Designing an antibody Fv against a Parcubacteria mRNA interferase

The target is an mRNA interferase from the Parcubacteria group, or possibly one domain of it.

Target sequence: MRTSRIPSRGDIVRVTFHPTRGHEQTGMRPAVVVSHKEFNEKCGLAIVVPITSKIKGYSNEVTIASKHVRGVALTAHVRSIDWKDRQVVFVGECPLPALRSIQEMLVSYIESEV

Starting Fv, heavy chain (HC) and light chain (LC): VH: DVQLQESGPSLVKPSQTLSLTCSVTGDEFYNPVISWIRKFPGNRLEYMGYVIGEANTYYNPSLKSRISITRDTSKNQYYLDLNSVTTEDTATYYCANANLAYWGQGTLVTVSA VL: DIVLTQSPATLSVTPGNSVSLSCRASQSVSIFRHWYQQKSHESPRLLIKYIRRLESGIPSRFRGRGRGTRFRLSINSVETEDFGMYFCQQHEKGLVTFGGGTKLEIK

Backbone model:
Amino acid sequence: MRTSRIPSRGDIVRVTFHPTRGHEQTGMRPAVVVSHKEFNEKCGLAIVVPITSKIKGYSNEVTIASKHVRGVALTAHVRSIDWKDRQVVFVGECPLPALRSIQEMLVSYIESEV
Amino acid sequence: DVQLQESGPSLVKPSQTLSLTCSVTGDEFYNPVISWIRKFPGNRLEYMGYVIGEANTYYNPSLKSRISITRDTSKNQYYLDLNSVTTEDTATYYCANANLAYWGQGTLVTVSA
Amino acid sequence: DIVLTQSPATLSVTPGNSVSLSCRASQSVSIFRHWYQQKSHESPRLLIKYIRRLESGIPSRFRGRGRGTRFRLSINSVETEDFGMYFCQQHEKGLVTFGGGTKLEIK
């Protein structure tokens, strides 16, 4: 029986990323949900940015400092996940300044140059 | 909103350690990441580094042997220590948030015999 | 290190006229480039982030452009409050560097 919260923009979640061929990638990893709740509900997807505790100072990193998660969001590793077929666990809310930075980077990666 | 203020001595002698504090107010629930930047005479700006958590730091390689950035979460304060200073370390020192959108007012530190 | 070279070092303009400030990187920089203003006795103020995105509260007379190694900041119809120092900044590959600045002054 599924009792999943619908992933919502600004949620920090833990999710299992799909392992590559025969690879038993275990453990749920934190990620920031960046797609709208309505999109996620309708499509059964969520667009997420993974969080890591390994800080390298790379330009695509957005620092996350919250009560629940500390580390950096890896904006260049943005991806879609099927949240209905995966275990997705709500952890808390992304700090608004960090969420804005993530959104601005993602938009800047893809918006028209002109 | 986050408010930032630098404090510490305005005069330091060569070979000593320069120690500054950034006091952070405004958002008790949010633990910001604080960067340090300095502005030399002649208007050159230099990014120095930041800390997140107790052990995760990022330092400008040019300062790596001399710099330490730490924090005290109970006081919501961030600390800059710069060892073995020379007159070339005379600058206005700022703290700022992670994306450098909010800056403290800055504190001038003169290194002089 | 990525070196940012700003030109001109000083730019004199009559209020009402438009200007363009240039910043050149020693190697290509993607979207991680920004512009700051610093007036006398003030802290740097973020104007433009990620090439052309205006920070909240910045007037629309400011405009950023950039591609490859070149950055430009344009100010249409300069106002008296615009005089001061302007710095470009980049953090490609995480190492933050700033340009040497352009002083915008009244002609």

Numbering runs sequentially along each chain and follows no antibody scheme. Binder residues carry HC or LC; all others are the target's.

The site includes a loop from Ile55 to Asn60, strands bearing Thr63 and Arg70, and a helix running through Glu104 to Tyr109 into an acidic tail. Initially, the HC rests on Ile55, Thr63 and Pro95, while the LC covers Ser59 and the helix and forms salt bridges with Glu104 and Glu111.

All structures and outcomes here are computed predictions, not measurements. Each round modifies the template, meaning the best design so far.

1. Do LC p.Ile31Val and LC p.Gly94Ser together tend to improve or spoil binding? Prediction: they improve it. In CDR-L1, the smaller LC Val31 packs against Ser108 and Tyr109 just as isoleucine does. In CDR-L3, position 94 gives up its faint contact with Gly57 and Ser59. These contacts do not explain the gain, and neither substitution can be credited alone. Both enter the template.

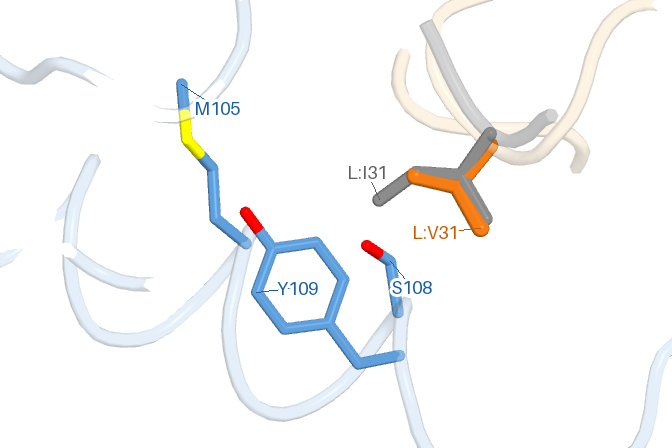
LC p.Ile31Val beside Met105, Ser108 and Tyr109, with the old side chain gray, the new one orange and target residues blue. Each close-up shows one of several predicted models, with close polar atoms joined by dashes; the text follows the consensus of the predictions, so the two can differ.

2. Would HC p.Gly53Ile with HC p.Asn56Tyr disrupt binding? Prediction: no, the pair greatly enhances it. In CDR-H2, HC Ile53 packs against Arg70, where glycine has no stable contact. Asparagine only grazes Ile55, whereas HC Tyr56 lies along Ile55, Lys56 and Gly57 and hydrogen bonds to the backbone of the last two. The larger side chains probably cover unused surface, with tyrosine's ring and hydroxyl suiting an exposed loop. Both are kept.

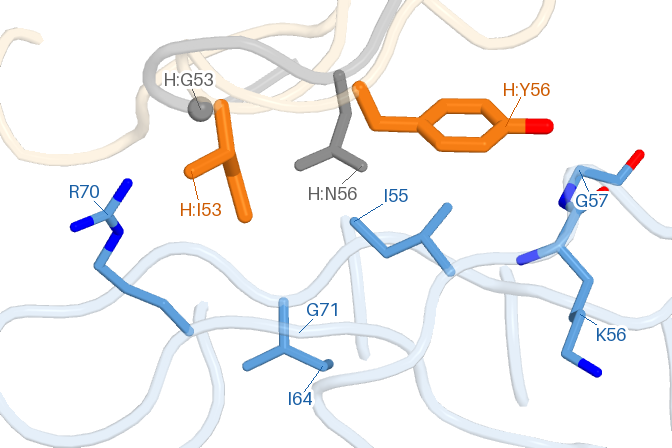
HC p.Gly53Ile and HC p.Asn56Tyr with Ile55, Lys56, Gly57, Ile64, Arg70 and Gly71.

3. Does HC p.Asn99Arg reduce affinity? Prediction: yes, it reduces it. This CDR-H3 position trades a light touch on Ser101 for a salt bridge with Glu104. The charges match, so the new contact does not account for the loss. Arginine may be too bulky here, or unwelcome near LC Lys49, which pairs with Glu104 from the start. The template stands.

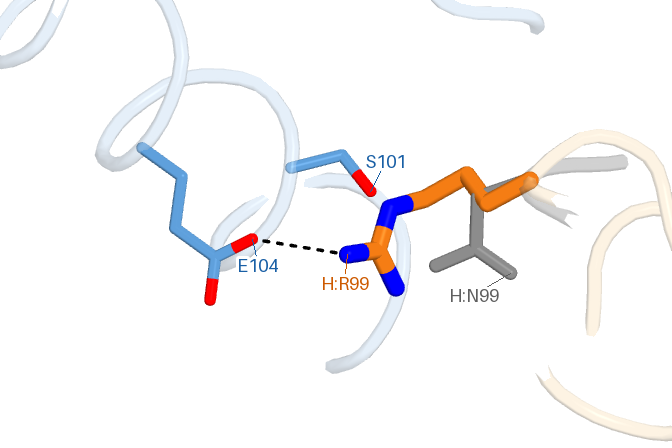
HC p.Asn99Arg near Ser101 and Glu104.

4. In which direction do HC p.Tyr56Glu and LC p.Ser94Leu push binding? Prediction: downward. HC Glu56 only brushes Ile55, giving up tyrosine's packing and hydrogen bonds. LC Leu94 packs against Tyr58, where serine skims Gly57. Other contacts shift too: HC Tyr50 gains a hydrogen bond to the Lys56 backbone, while HC Ile53 leaves Arg70. Losing the aromatic ring is the likeliest cost, though it is not tested alone. Neither is kept.

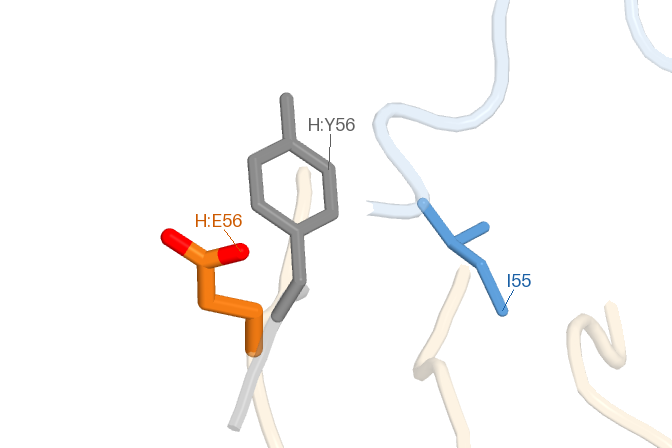
HC p.Tyr56Glu beside Ile55, with the old binder overlaid on the new pose.

5. Does HC p.Tyr50Ile tend to improve or spoil binding? Prediction: it improves it. The CDR-H2 tyrosine scarcely reaches Gly57, and isoleucine makes no lasting target contact. Elsewhere, LC Arg53 gains packing against Glu104. The benefit therefore seems indirect, perhaps because a smaller side chain lets the Fv settle differently. This design becomes the template.

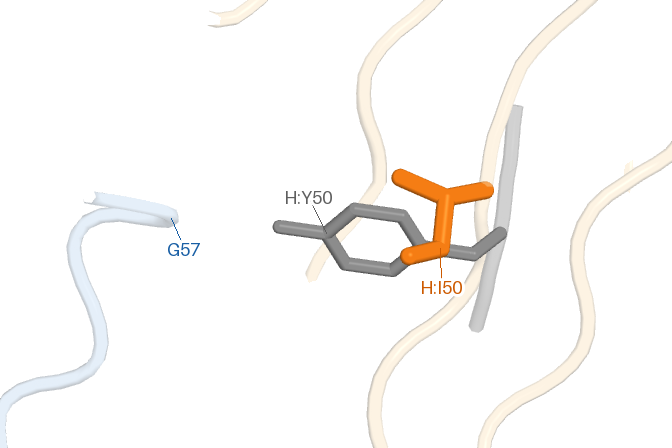
HC p.Tyr50Ile near Gly57.

6. Would HC p.Asn99Arg with LC p.Glu92Phe disrupt binding? Prediction: yes, binding weakens. HC Arg99 merely grazes Ser101, like asparagine, and forms no salt bridge. LC Phe92, in CDR-L3, only skims Ser59, losing the backbone hydrogen bond present with glutamate. LC Lys93 picks up contacts with Tyr58 and Ser59 and LC Phe32 with Met105, but LC Arg53 stops packing on Glu104. Either substitution could be responsible, and both are dropped.

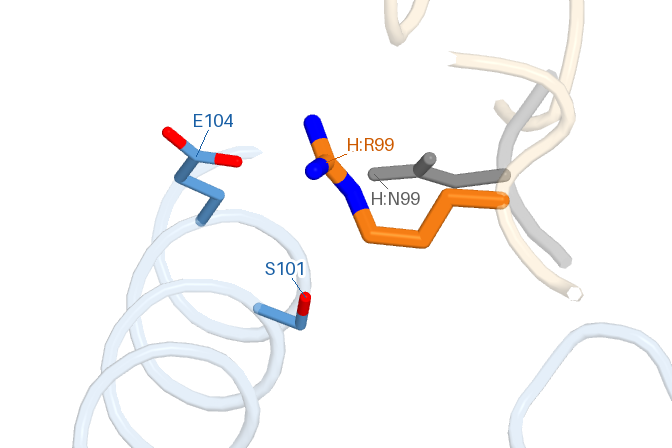
HC p.Asn99Arg with Ser101 and Glu104.

7. Does HC p.Asn99Arg alone reduce the current template's affinity? Prediction: yes, sharply. With asparagine lightly touching Ser101, the complex is well defined; with arginine, the Fv cannot be placed reliably. The penalty exceeds that in round 3, suggesting that its size depends on the surrounding residues. Asparagine stays.

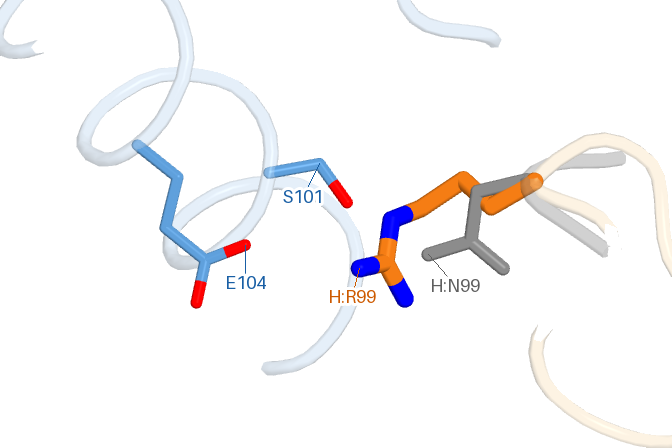
HC p.Asn99Arg near Ser101 and Glu104, with the variant overlaid on the earlier pose.

8. In which direction does HC p.Val33Phe push binding? Prediction: steeply downward. In CDR-H1, valine packs against Thr63, and phenylalanine extends that contact to Ile64 and Ala65. However, HC Ile53 loses Thr63 and HC Tyr56 loses its packing on Gly57. The ring apparently gains surface by displacing useful neighbours. Valine stays.

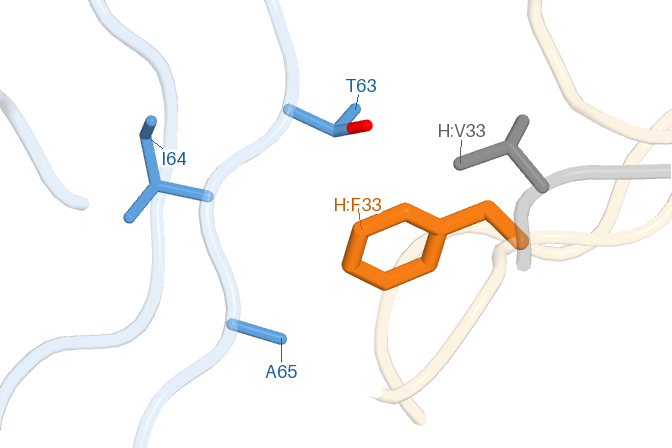
HC p.Val33Phe against Thr63, Ile64 and Ala65.

9. Does LC p.Phe32Tyr tend to improve or spoil binding? Prediction: it spoils it badly. The CDR-L1 phenylalanine packs against Ser59, Asn60 and Tyr109, spanning loop and helix. Tyrosine leaves no trustworthy pose to inspect. Its added hydroxyl may lack room or a hydrogen-bonding partner there. The template is unchanged.

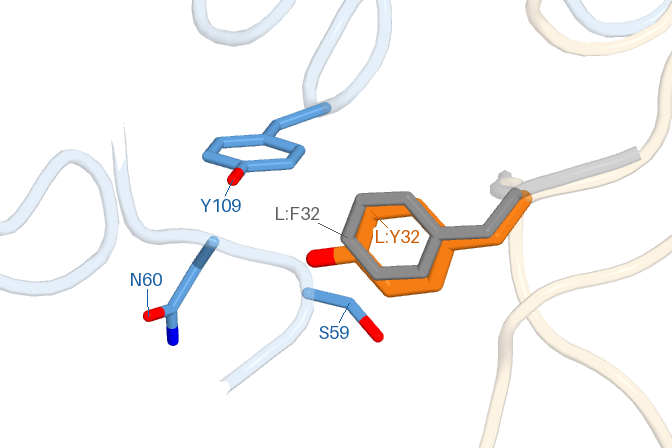
LC p.Phe32Tyr among Ser59, Asn60 and Tyr109, with the variant overlaid on the earlier pose.

10. Would HC p.Asn99Arg with LC p.Lys93Gly disrupt binding? Prediction: yes, severely. The original residues only brush Ser101 and Ser59, respectively, yet the variant has no dependable binding arrangement. The arginine does this alone in round 7, so all we learn about glycine in CDR-L3 is that it offers no rescue. Both are discarded.

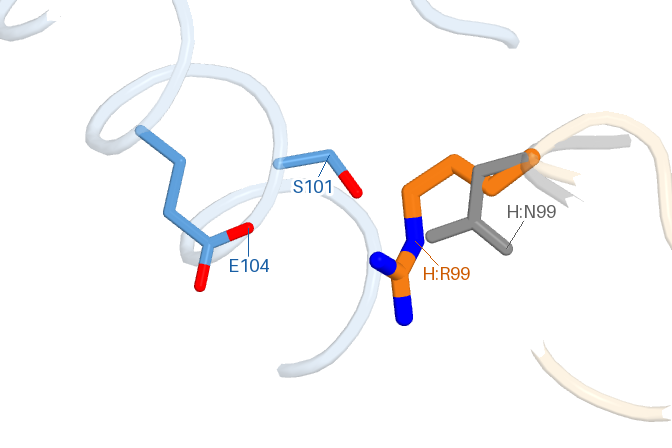
HC p.Asn99Arg beside Ser101 and Glu104, with the variant superimposed on the earlier pose.

11. Does LC p.Arg53Ser reduce affinity? Prediction: yes, greatly. This CDR-L2 arginine packs against Glu104 and forms a salt bridge with Glu111. With serine, the pose becomes uncertain. A short, neutral side chain presumably lacks the reach and charge this acidic patch needs. Arginine is retained.

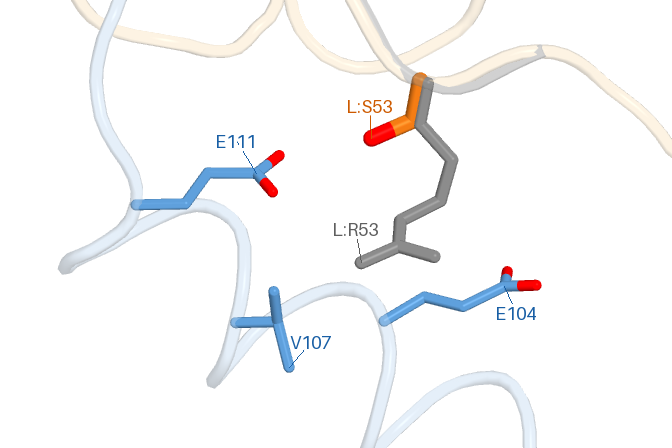
LC p.Arg53Ser near Glu104, Val107 and Glu111, with the variant overlaid on the earlier pose.

12. In which direction do LC p.Val31Met and LC p.Glu92Leu push binding? Prediction: far downward. In the template, LC Val31 sits against Ser108 and Tyr109, and LC Glu92 has a backbone hydrogen bond with Ser59. The variant yields no convincing pose. Methionine may crowd the helix, or leucine may unsettle CDR-L3; the pair cannot separate these explanations. Neither is adopted.

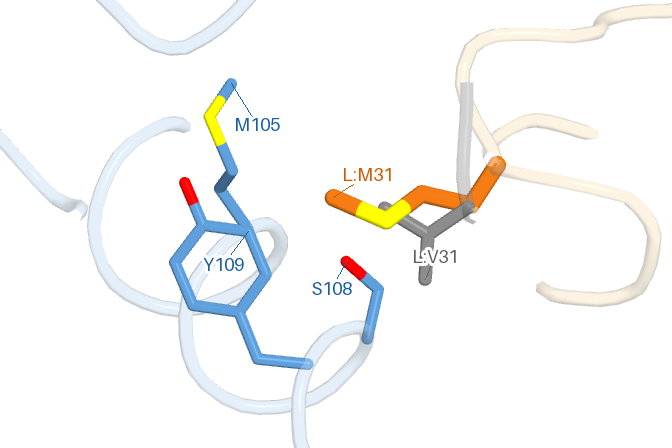
LC p.Val31Met beside Met105, Ser108 and Tyr109.

13. Do HC p.Tyr30Asp and HC p.Val33Phe tend to improve or spoil binding? Prediction: they spoil it badly. Position 30 in CDR-H1 swaps slight contact with Pro95 for slight contact with Ser66 and Arg70. HC Phe33 reaches Ala65 as well as Thr63, while HC Tyr56 loses both its packing and its hydrogen bond with Lys56. As in round 8, the ring may be disturbing CDR-H2; the aspartate's own effect is unclear. The template stands.

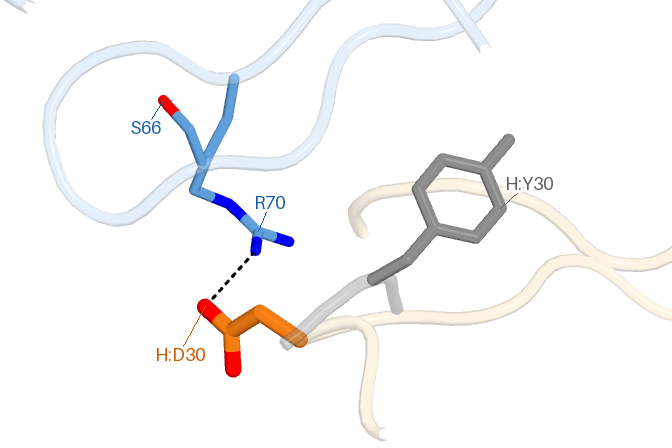
HC p.Tyr30Asp near Ser66 and Arg70, with the old binder overlaid on the new pose.

14. Would HC p.Val33Phe with HC p.Asn99Arg disrupt binding? Prediction: yes, severely. Larger side chains replace the valine on Thr63 and the asparagine near Ser101, and no reliable pose emerges. Each substitution is unfavorable alone, and they show no sign of compensating for each other. Both are rejected.

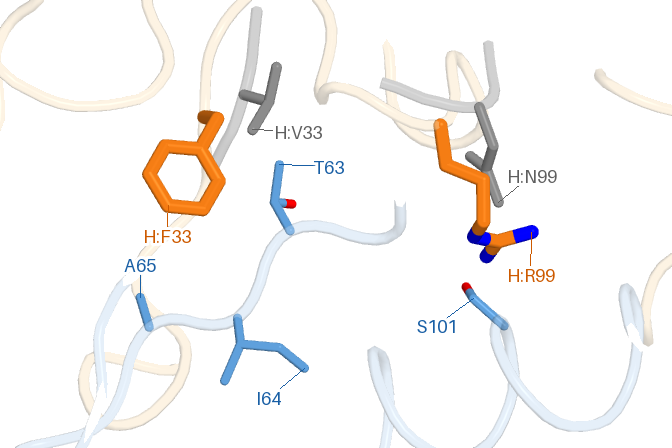
HC p.Val33Phe and HC p.Asn99Arg with Thr63, Ile64, Ala65 and Ser101.

15. Do LC p.Val31Phe and LC p.Arg53Lys reduce affinity? Prediction: yes, sharply. The template's contacts at Ser108, Tyr109, Glu104 and Glu111 give way to an unresolved pose. Phenylalanine may be too large against the helix, and lysine keeps the charge but lacks arginine's broad hydrogen-bonding group. Either could explain the loss, and neither is kept.

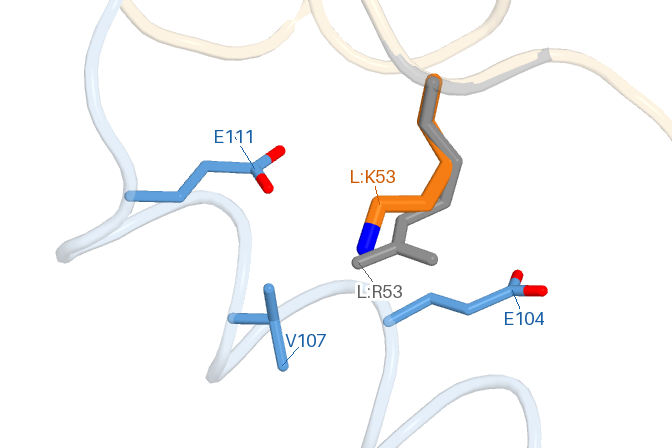
LC p.Arg53Lys near Glu104, Val107 and Glu111, with the variant overlaid on the earlier pose.

The best design overall comes from round 5 and carries HC p.Tyr50Ile, p.Gly53Ile and p.Asn56Tyr with LC p.Ile31Val and p.Gly94Ser. It is predicted to bind far better than the starting Fv, with a confidently modelled interface.

Final sequence: VH: DVQLQESGPSLVKPSQTLSLTCSVTGDEFYNPVISWIRKFPGNRLEYMGIVIIEAYTYYNPSLKSRISITRDTSKNQYYLDLNSVTTEDTATYYCANANLAYWGQGTLVTVSA VL: DIVLTQSPATLSVTPGNSVSLSCRASQSVSVFRHWYQQKSHESPRLLIKYIRRLESGIPSRFRGRGRGTRFRLSINSVETEDFGMYFCQQHEKSLVTFGGGTKLEIK

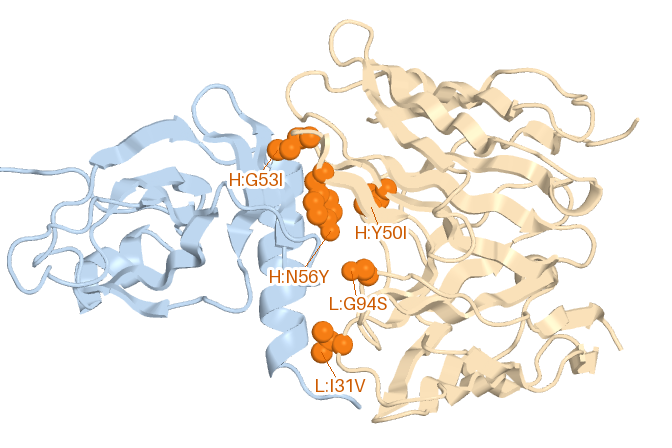
The final complex, with the target pale blue, the binder pale orange and side chains that differ from the start as orange spheres.

On the HC, the predictions favor a tyrosine at 56 along the target's Ile55 to Gly57 loop, and compact, branched hydrophobic residues around Ile55 and Thr63: HC Val33, Ile52 and Ile53. HC Glu54 complements Arg70, and isoleucine is preferred to tyrosine at HC 50, just off the interface.

On the LC, they favor keeping Val31, Phe32 and Tyr50 against the helix, with the backbone hydrogen bonds that LC His91 and Glu92 share with Ser59. The target's acidic residues call for positive partners: LC Lys49 for Glu104, LC Arg52 and Arg53 for Glu111, and LC Arg67 for Glu113.

The predictions argue against arginine at HC 99, phenylalanine at HC 33, tyrosine at LC 32 and serine at LC 53. Glutamate at HC 56, bulkier residues at LC 31 and hydrophobic ones at LC 92 are also suspect, though tried only in pairs. An extra contact is a poor bargain when it costs the contacts around it.